Mutating an antibody Fv against early nodulin-like protein 14

The target is the phytocyanin domain of Arabidopsis thaliana early nodulin-like protein 14: NEVTVGGKSGDWKIPPSSSYSFTEWAQKARFKVGDFIVFRYESGKDSVLEVTKEAYNSCNTTNPLANYTDGETKVKLDRSGPFYFISGANGHCEKGQKLSLVVIS

The starting Fv, with its heavy (HC) and light (LC) chains each numbered sequentially: VH: QVQLVQSGAEVKKPGSSVKVSCKASGYTFTDYGMNWVRQAPGQGLEYLGIINPLPGLTNYNEKFKGRVTITADKSTSTAYMELSSLRSEDTAVYYCARLSFYDNGSPESRAVWGQGTMVTVSS VL: DVVMTQSPLSLPVTLGQPASISCRSSQSVVDFYGDILLYWFQQRPGQSPRRLIYQVSNRSSGVPDRFSGSGSGTDFTLKISRVEAEDVGVYYCMQSGDDLSTFGQGTKLEIK

The predicted pose of the binder on its target:
Amino acid sequence: NEVTVGGKSGDWKIPPSSSYSFTEWAQKARFKVGDFIVFRYESGKDSVLEVTKEAYNSCNTTNPLANYTDGETKVKLDRSGPFYFISGANGHCEKGQKLSLVVIS
Amino acid sequence: QVQLVQSGAEVKKPGSSVKVSCKASGYTFTDYGMNWVRQAPGQGLEYLGIINPLPGLTNYNEKFKGRVTITADKSTSTAYMELSSLRSEDTAVYYCARLSFYDNGSPESRAVWGQGTMVTVSS
Amino acid sequence: DVVMTQSPLSLPVTLGQPASISCRSSQSVVDFYGDILLYWFQQRPGQSPRRLIYQVSNRSSGVPDRFSGSGSGTDFTLKISRVEAEDVGVYYCMQSGDDLSTFGQGTKLEIK
């Protein structure tokens, strides 16, 4: 399966409302190993960083596990357990542009 | 286990302020909005407002704008609700709640309420 | 503000019989993603509320299947197919399709 962050109109961006987070939205899906999560954004103005739990909690954009800048990032969820993603754009993670999810076997 | 633990009961005089704390555990505090709801004795639930701890955005019930301030301390995973210029009508149990939109079977997807904090305003 | 109107406000029911609670919103309760964010909560005497139903019709984990939700547009219904003694309490609908959530007035369910 492929799941696009933000649903129908889905853009990877600073959330527009205090009532929403990407993590809460992502709980719609039961992610399984082999699924893909898809981020859409403007290349050159934003990015997707896969990070550790510690970097996720601190919004630390240095030394990510992976750094994607291609504007339509498809990440294969290739193991069970938690995955953590933040925006690499300056200040975006601190403003809520981050996503955690848990993959079930 | 996801838990929300609130500060203890308070007795206040009219015109003063109260600040109720809500300590979250068992989940990533900054990923979810924290809601505040109150219930006057014998009355229904009344929504006060919400904070998204990142980036600290708030939205308040218009009835309480100017009197309610909701804040969050990310380092201690604690949300606070402060209500000023207290009146006898503000006597109520105050709840914090994580009102998750979906239930996918994981502990992180479940709605969780604090135990409630009784605030009594009397002269 | 979205106004949520419940009926009835008081609901005495004979044990083992069905119960039905209506909730009407003053406007659409659809969120940014197109989902209908309409919830039902149960508050037993002396307890904090707990969520029964999310997104109109989905039961939360651990909620018995005698509880069901339905509806569309602005009209929503909670049904209990066979009321049990443990179902005594107050039931609230809530919307979160706007930035600010709002509750209905509550329906007090009692065994007569």

However plausible they look, the structures and binding effects here are computed predictions, not measurements.

1. LC p.Ser96Met replaces a CDR-L3 serine that only grazes target Tyr20. It likely makes the Fv a slightly looser binder than the starting design, which stays. The variant cannot be placed reliably on the target, so contacts offer no explanation.

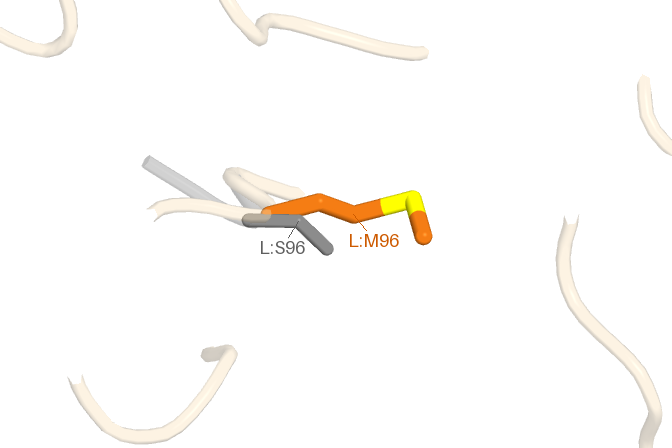
LC p.Ser96Met, with the old binder overlaid on the new pose and no target residue near enough to draw (close-ups show old side chains gray, new ones orange and target residues blue). The close-ups each come from a single predicted structure, whose polar contacts are dashed; the text goes by what most predictions agree on, which may be fewer bonds.

2. HC p.Asn104Asp alters a CDR-H3 residue that rests against target Gln27, hydrogen-bonds to its backbone, and uses its own backbone to bond with target Arg30. The mutation is predicted to weaken binding and is dropped. The new pose is uncertain, but aspartate lacks the amide that donates to a backbone carbonyl, and its charge may be unwelcome there.

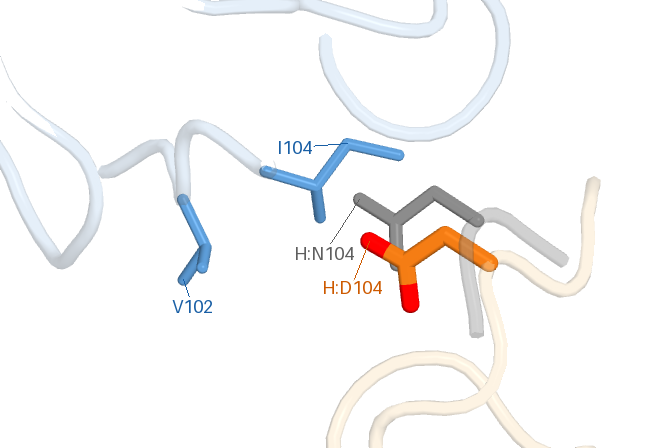
HC p.Asn104Asp, with the old binder overlaid on the new pose, beside target Val102 and Ile104.

3. LC p.Tyr33Phe removes the hydroxyl from a CDR-L1 ring lying against target Gly6, Tyr20 and Trp25. The variant is predicted to bind better and becomes the best design so far. Phenylalanine keeps those neighbors and adds target Phe22. This largely aromatic patch probably suits a plain ring, which has no hydroxyl to strip of water on binding.

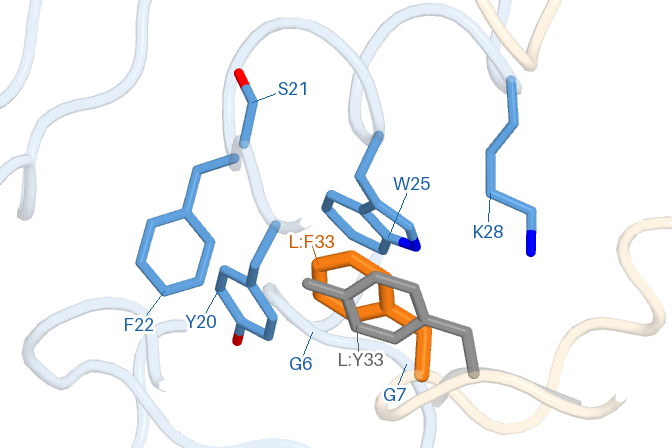
LC p.Tyr33Phe among target residues including Gly6, Tyr20, Phe22 and Trp25.

4. HC p.Tyr32Phe + p.Gly33Ser + p.Leu54Asp spans two loops. In CDR-H1, Tyr32 contacts target Glu24 and Gln27, hydrogen-bonding to the latter, while Gly33 hardly reaches Glu24. In CDR-H2, Leu54 sits against target Glu94. Introducing the set greatly increases predicted affinity, and all three mutations carry forward. HC Phe32 keeps the ring's packing, HC Ser33 bonds to target Glu24 through both backbone and side chain, and HC Asp54 forms a salt bridge with target Lys98. Giving these charged target residues polar partners plausibly outweighs HC Asp31 losing target Ser21 and Tyr56, though no single mutation can be credited.

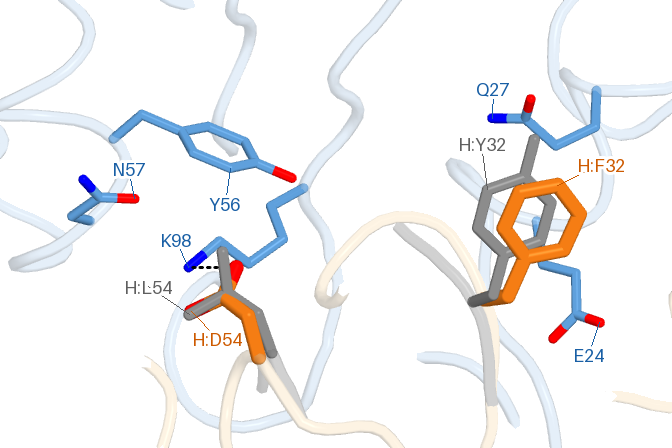
HC p.Tyr32Phe + p.Leu54Asp, with the old binder overlaid on the new pose, beside target Glu24, Gln27, Tyr56, Asn57 and Lys98.

5. HC p.Pro55Ile replaces a CDR-H2 proline resting on target Gly96. It likely makes the binder neither tighter nor looser than the best design so far, and is not kept. Isoleucine only skims target Cys93 through Gly96 and Lys98, which suggests that the added hydrophobic bulk finds no pocket.

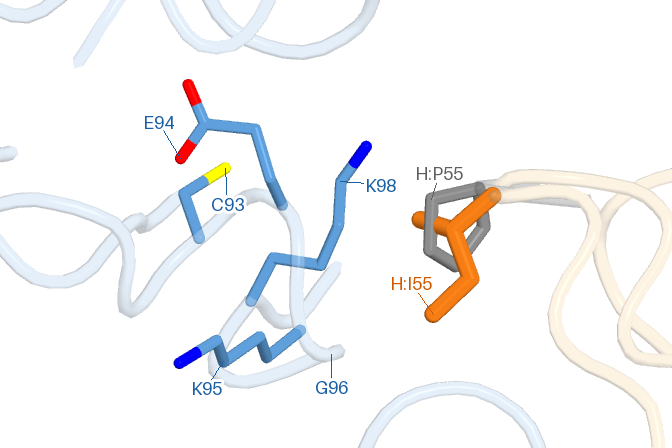
HC p.Pro55Ile beside target Cys93 through Gly96 and Lys98.

6. HC p.Thr58Ala trims a CDR-H2 residue whose backbone hydrogen-bonds to target Ser18. It has essentially no effect on predicted binding and is set aside. Alanine makes no lasting contact, and HC Leu57 loses its hold on target Lys95, so neither that contact nor the threonine seems essential.

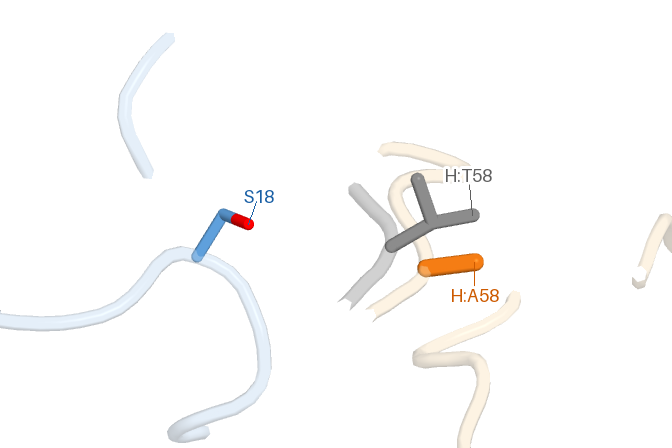
HC p.Thr58Ala beside target Ser18.

7. LC p.Asp98Trp changes a CDR-L3 residue that bonds to target Tyr20 through its backbone. The variant is expected to bind about as well, so aspartate stays. Tryptophan preserves the bond and adds packing against target Pro16, with no net benefit. A contact made by the backbone can plausibly tolerate very different side chains.

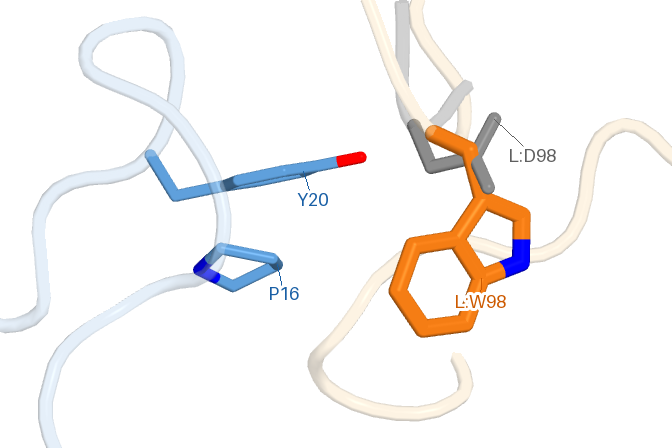
LC p.Asp98Trp beside target Pro16 and Tyr20.

8. HC p.Pro55Ile + HC p.Asn104Gly + LC p.Ser60Ala alters the proline on target Gly96, the asparagine that bonds to the backbone of target Gln27 and now leans on Lys28, and a CDR-L2 serine with no stable contact. Introducing them leaves predicted affinity about unchanged, and none is kept. HC Ile55 and Gly104 make only glancing contact, and LC Ala60 has no stable partner. Meanwhile, HC Ser106 gains a hydrogen bond and HC Glu108 a salt bridge to target Arg30, which may compensate for the missing asparagine.

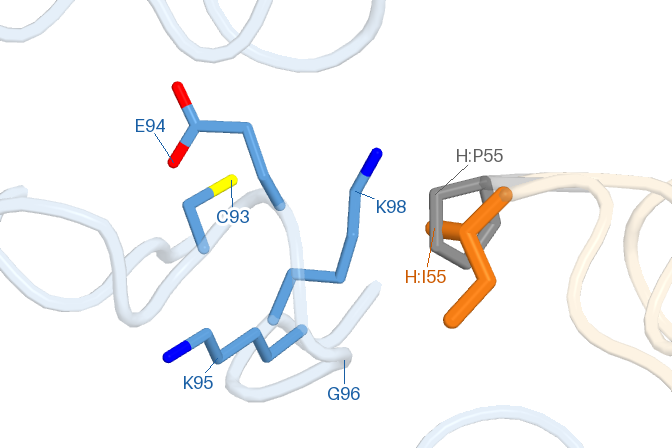
HC p.Pro55Ile with target Cys93, Glu94, Lys95, Gly96 and Lys98.

9. LC p.Phe33Tyr + p.Asp98Glu + p.Ser101Gly changes the ring in the target's Tyr20, Phe22 and Trp25 patch, the aspartate whose backbone bonds to target Tyr20, and a CDR-L3 serine without a regular partner. The set likely makes the binder neither tighter nor looser and is not adopted. LC Glu98 keeps the backbone bond and LC Gly101 remains unengaged. LC Tyr33 gives up packing against target Tyr20 but hydrogen-bonds to the backbone of target Ser21 and Phe22. Those bonds may repay the cost of burying the hydroxyl, although the accompanying mutations could also mask a loss.

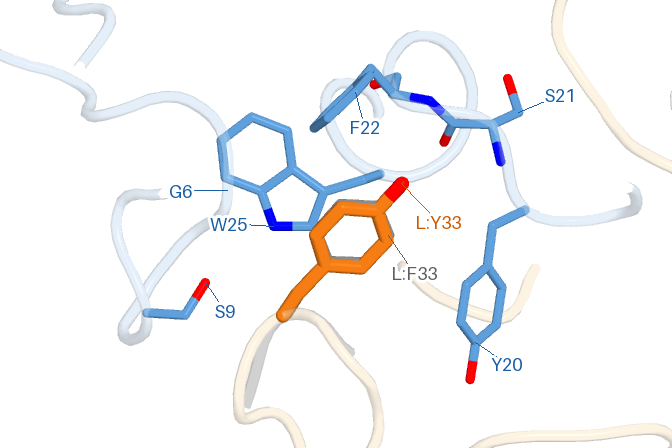
LC p.Phe33Tyr among target residues including Tyr20, Ser21, Phe22 and Trp25.

10. HC p.Leu57Val + HC p.Thr58Tyr + LC p.Phe32Tyr alters a CDR-H2 leucine touching target Ser18 and Lys95, the threonine bonded to target Ser18, and a CDR-L1 ring nestled among target Lys13, Pro15, Pro16, Tyr20 and Phe22. The combination weakens predicted binding and is discarded. HC Tyr58 retains the backbone bond, but HC Val57 no longer reaches target Lys95, and LC Tyr32 trades target Pro15 and Phe22 for Ser9. Poorer nonpolar packing is a reasonable explanation, but the mutations' effects cannot be separated.

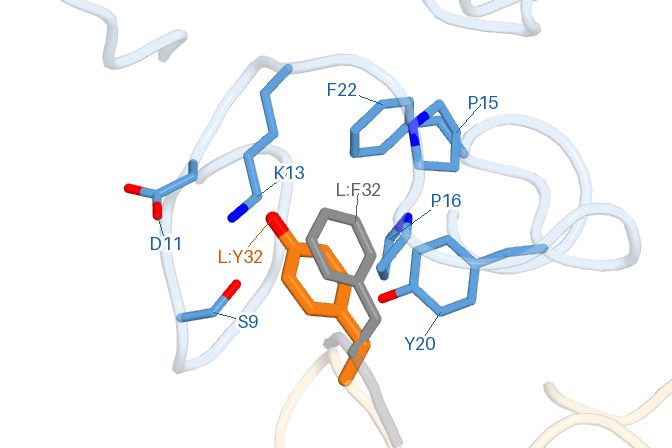
LC p.Phe32Tyr among target residues including Ser9, Lys13, Pro15, Pro16, Tyr20 and Phe22.

11. HC p.Phe32Gln replaces the CDR-H1 ring lying across target Glu24 and Gln27. The variant is predicted to bind worse, so phenylalanine stays. Glutamine holds on to Glu24 but loses Gln27. A flexible polar chain probably covers this face of the target helix less well than a broad, rigid ring.

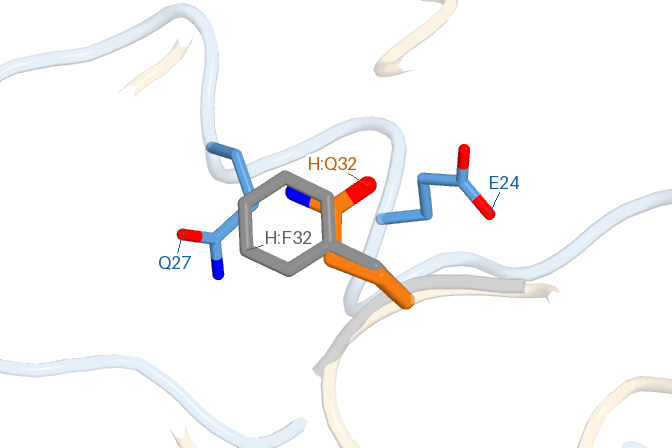
HC p.Phe32Gln beside target Glu24 and Gln27.

12. HC p.Asn52Leu replaces a CDR-H2 asparagine that hydrogen-bonds to the backbone of target Ser18. Introducing it slightly increases predicted affinity, making this the best design so far. Leucine settles against target Ser21, and the backbone of LC Asp99 gains a bond to target Tyr20, while HC Pro55 and Thr58 lose contacts. A similarly sized nonpolar side chain may gain a little more from burial than the amide did from its hydrogen bond.

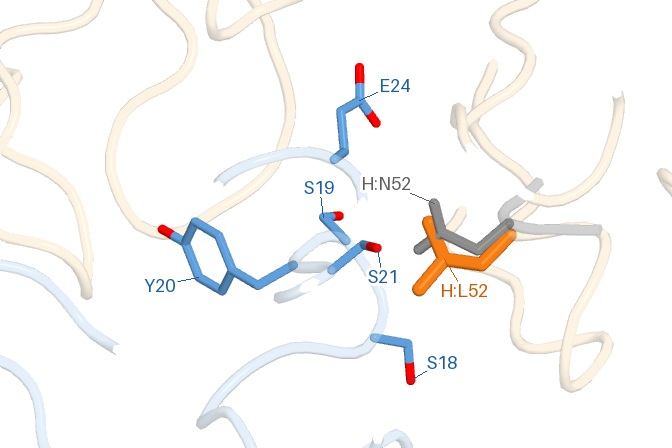
HC p.Asn52Leu beside target Ser18 through Ser21 and Glu24.

13. HC p.Leu57Asn + HC p.Asn104Gly + LC p.Asp98Glu changes the leucine on target Lys95, the asparagine engaging target Gln27, Lys28 and Arg30, and the aspartate bonded to target Tyr20. The set likely makes a far looser binder and is dropped. HC Asn57 shifts to target Ser18, while HC Gly104 and LC Glu98 lose their hydrogen bonds and keep only faint contact. The latter two mutations appear in the neutral combinations of rounds 8 and 9, which casts some suspicion on HC Asn57. The background has since changed, however, and the losses may compound.

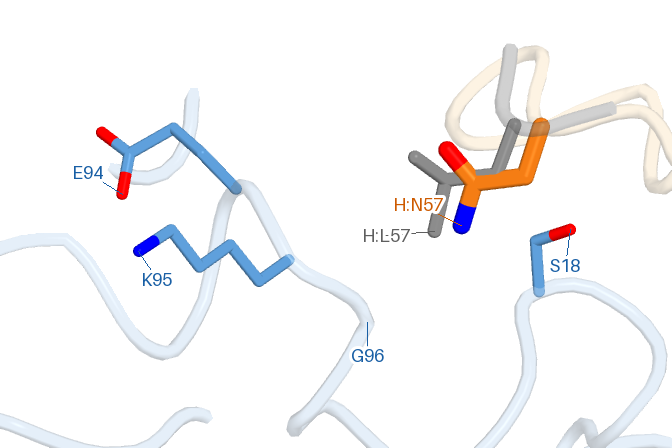
HC p.Leu57Asn beside target Ser18, Glu94, Lys95 and Gly96.

14. HC p.Ile50Thr changes a CDR-H2 isoleucine pressed against target Ser19. It is predicted to weaken binding and is not kept. Threonine scarcely reaches that serine, and LC Asp99 loses its bond to target Tyr20. The smaller, more polar side chain probably underfills the space, and contacts gained elsewhere do not appear to compensate.

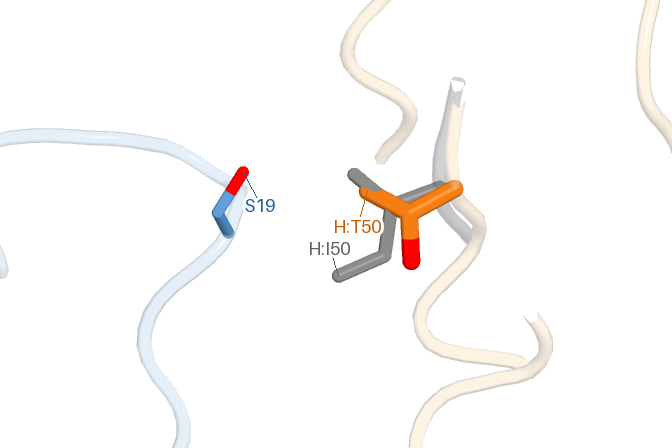
HC p.Ile50Thr beside target Ser19.

15. HC p.Tyr102Leu replaces a CDR-H3 tyrosine that lies against target Glu24, Trp25 and Lys28 and pairs backbone to backbone with that lysine. The variant is predicted to bind far worse, so tyrosine stays. No dependable pose emerges, leaving the new contacts unknown. Judging from the old ones, leucine may be unable to replace a flat ring spanning a turn of helix.

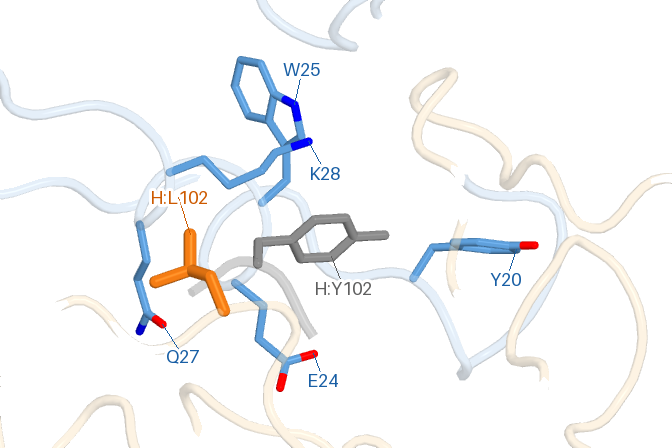
HC p.Tyr102Leu with target Tyr20, Glu24, Trp25, Gln27 and Lys28.

16. HC p.Phe32Ser returns to the ring over target Glu24 and Gln27. Introducing it decreases predicted affinity, and it is discarded. Serine only brushes those residues, and the backbone of HC Phe101 loses its bond to target Glu24. Together with round 11, this suggests that the position needs a ring's packing surface.

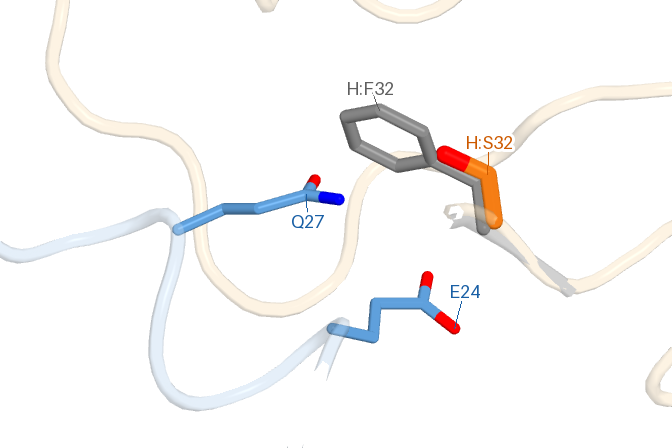
HC p.Phe32Ser beside target Glu24 and Gln27.

17. HC p.Thr58Glu puts a charge on a residue that now has only marginal contact with target Ser18. It likely makes the binder neither tighter nor looser, and threonine stays. Glutamate is just as peripheral, consistent with round 6 and a side chain that contributes little.

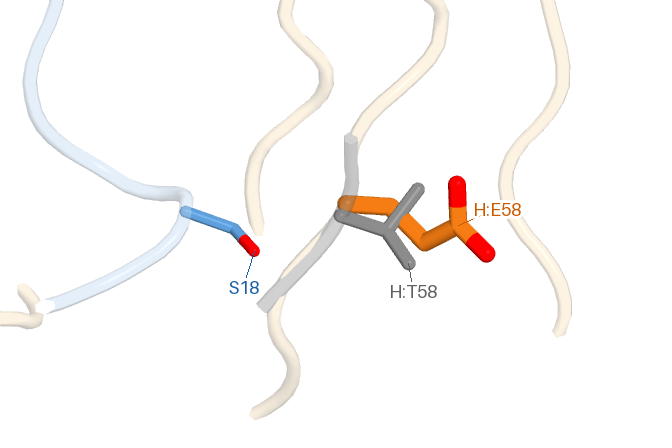
HC p.Thr58Glu beside target Ser18.

18. HC p.Asn59Leu + LC p.Phe33Tyr + LC p.Leu100Lys alters a CDR-H2 asparagine hydrogen-bonded to target Ser17 and Ser19, the ring in the aromatic patch, and a CDR-L3 leucine just within reach of target Ser19. The combination greatly weakens predicted binding and is dropped. HC Leu59 touches target Ser17 and Ser18 without hydrogen bonds, LC Tyr33 bonds to the target backbone from Tyr20 to Phe22, and LC Lys100 merely grazes target Ser18. HC Phe32, Ser33 and Ile50 also lose contacts. Since LC Tyr33 is tolerated in round 9, the lost amide or the unpaired lysine charge seems the likelier cause, though neither is tested alone.

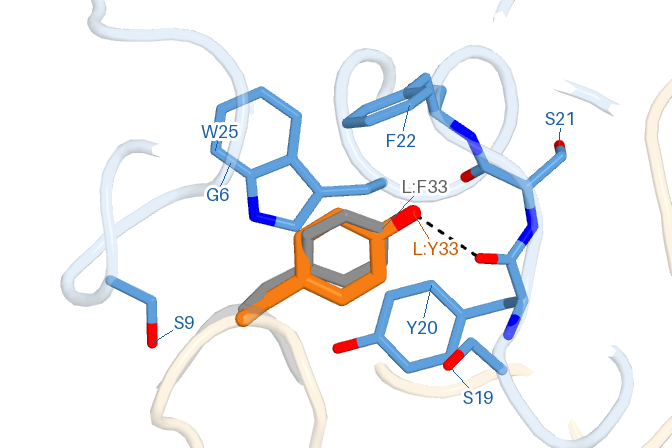
LC p.Phe33Tyr among target residues including Gly6, Ser9, Tyr20, Phe22 and Trp25.

The best design overall comes from round 12 and is predicted to bind far better than the start. It carries HC p.Tyr32Phe + p.Gly33Ser + p.Asn52Leu + p.Leu54Asp together with LC p.Tyr33Phe, and its interface is modelled with confidence.

Its sequence: VH: QVQLVQSGAEVKKPGSSVKVSCKASGYTFTDFSMNWVRQAPGQGLEYLGIILPDPGLTNYNEKFKGRVTITADKSTSTAYMELSSLRSEDTAVYYCARLSFYDNGSPESRAVWGQGTMVTVSS VL: DVVMTQSPLSLPVTLGQPASISCRSSQSVVDFFGDILLYWFQQRPGQSPRRLIYQVSNRSSGVPDRFSGSGSGTDFTLKISRVEAEDVGVYYCMQSGDDLSTFGQGTKLEIK

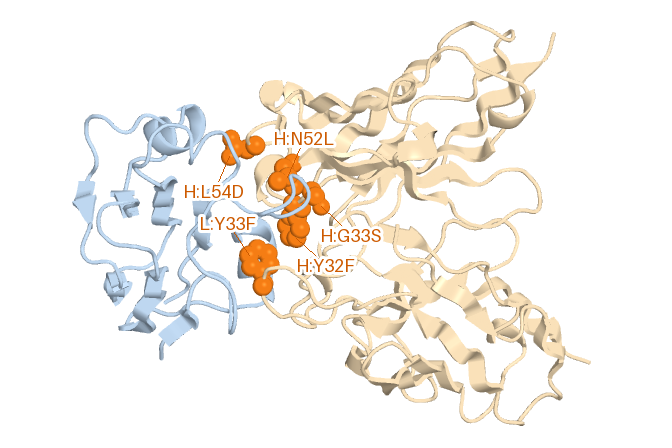
The whole final complex, with the target pale blue, the binder pale orange and side chains that differ from the start as orange spheres.

Against this target, the predictions favor aromatic rings on the helix from Phe22 to Lys28 and the loop before it. HC Tyr102 and HC Phe32 cover the helix, and each nonaromatic replacement tried there lowers predicted affinity. LC Phe32 and Phe33 lie against target Tyr20 and Phe22. At LC 33, phenylalanine beats tyrosine in the only isolated comparison.

Around those rings, the favored design uses aliphatic side chains for packing: HC Ile50 on target Ser19, HC Leu52 on target Ser21 for a slight gain and, less certainly, HC Leu57 on target Lys95. It also matches polar groups, pairing HC Ser33 with target Glu24, HC Asp54 with target Lys98, HC Asn59 with target Ser17 and Ser19, and HC Asn104 with target Gln27 and Arg30. Most of the support for these pairings comes from combined mutations, and the salt bridge from LC Asp35 to target Lys28 is untested.

The predictions argue against removing the rings, shrinking HC Ile50 to threonine, placing aspartate at HC 104 or, more mildly, placing methionine at LC 96. They show little to gain from the substitutions tried at HC 55, HC 58 and LC 98, where contact is peripheral or runs mainly through the backbone.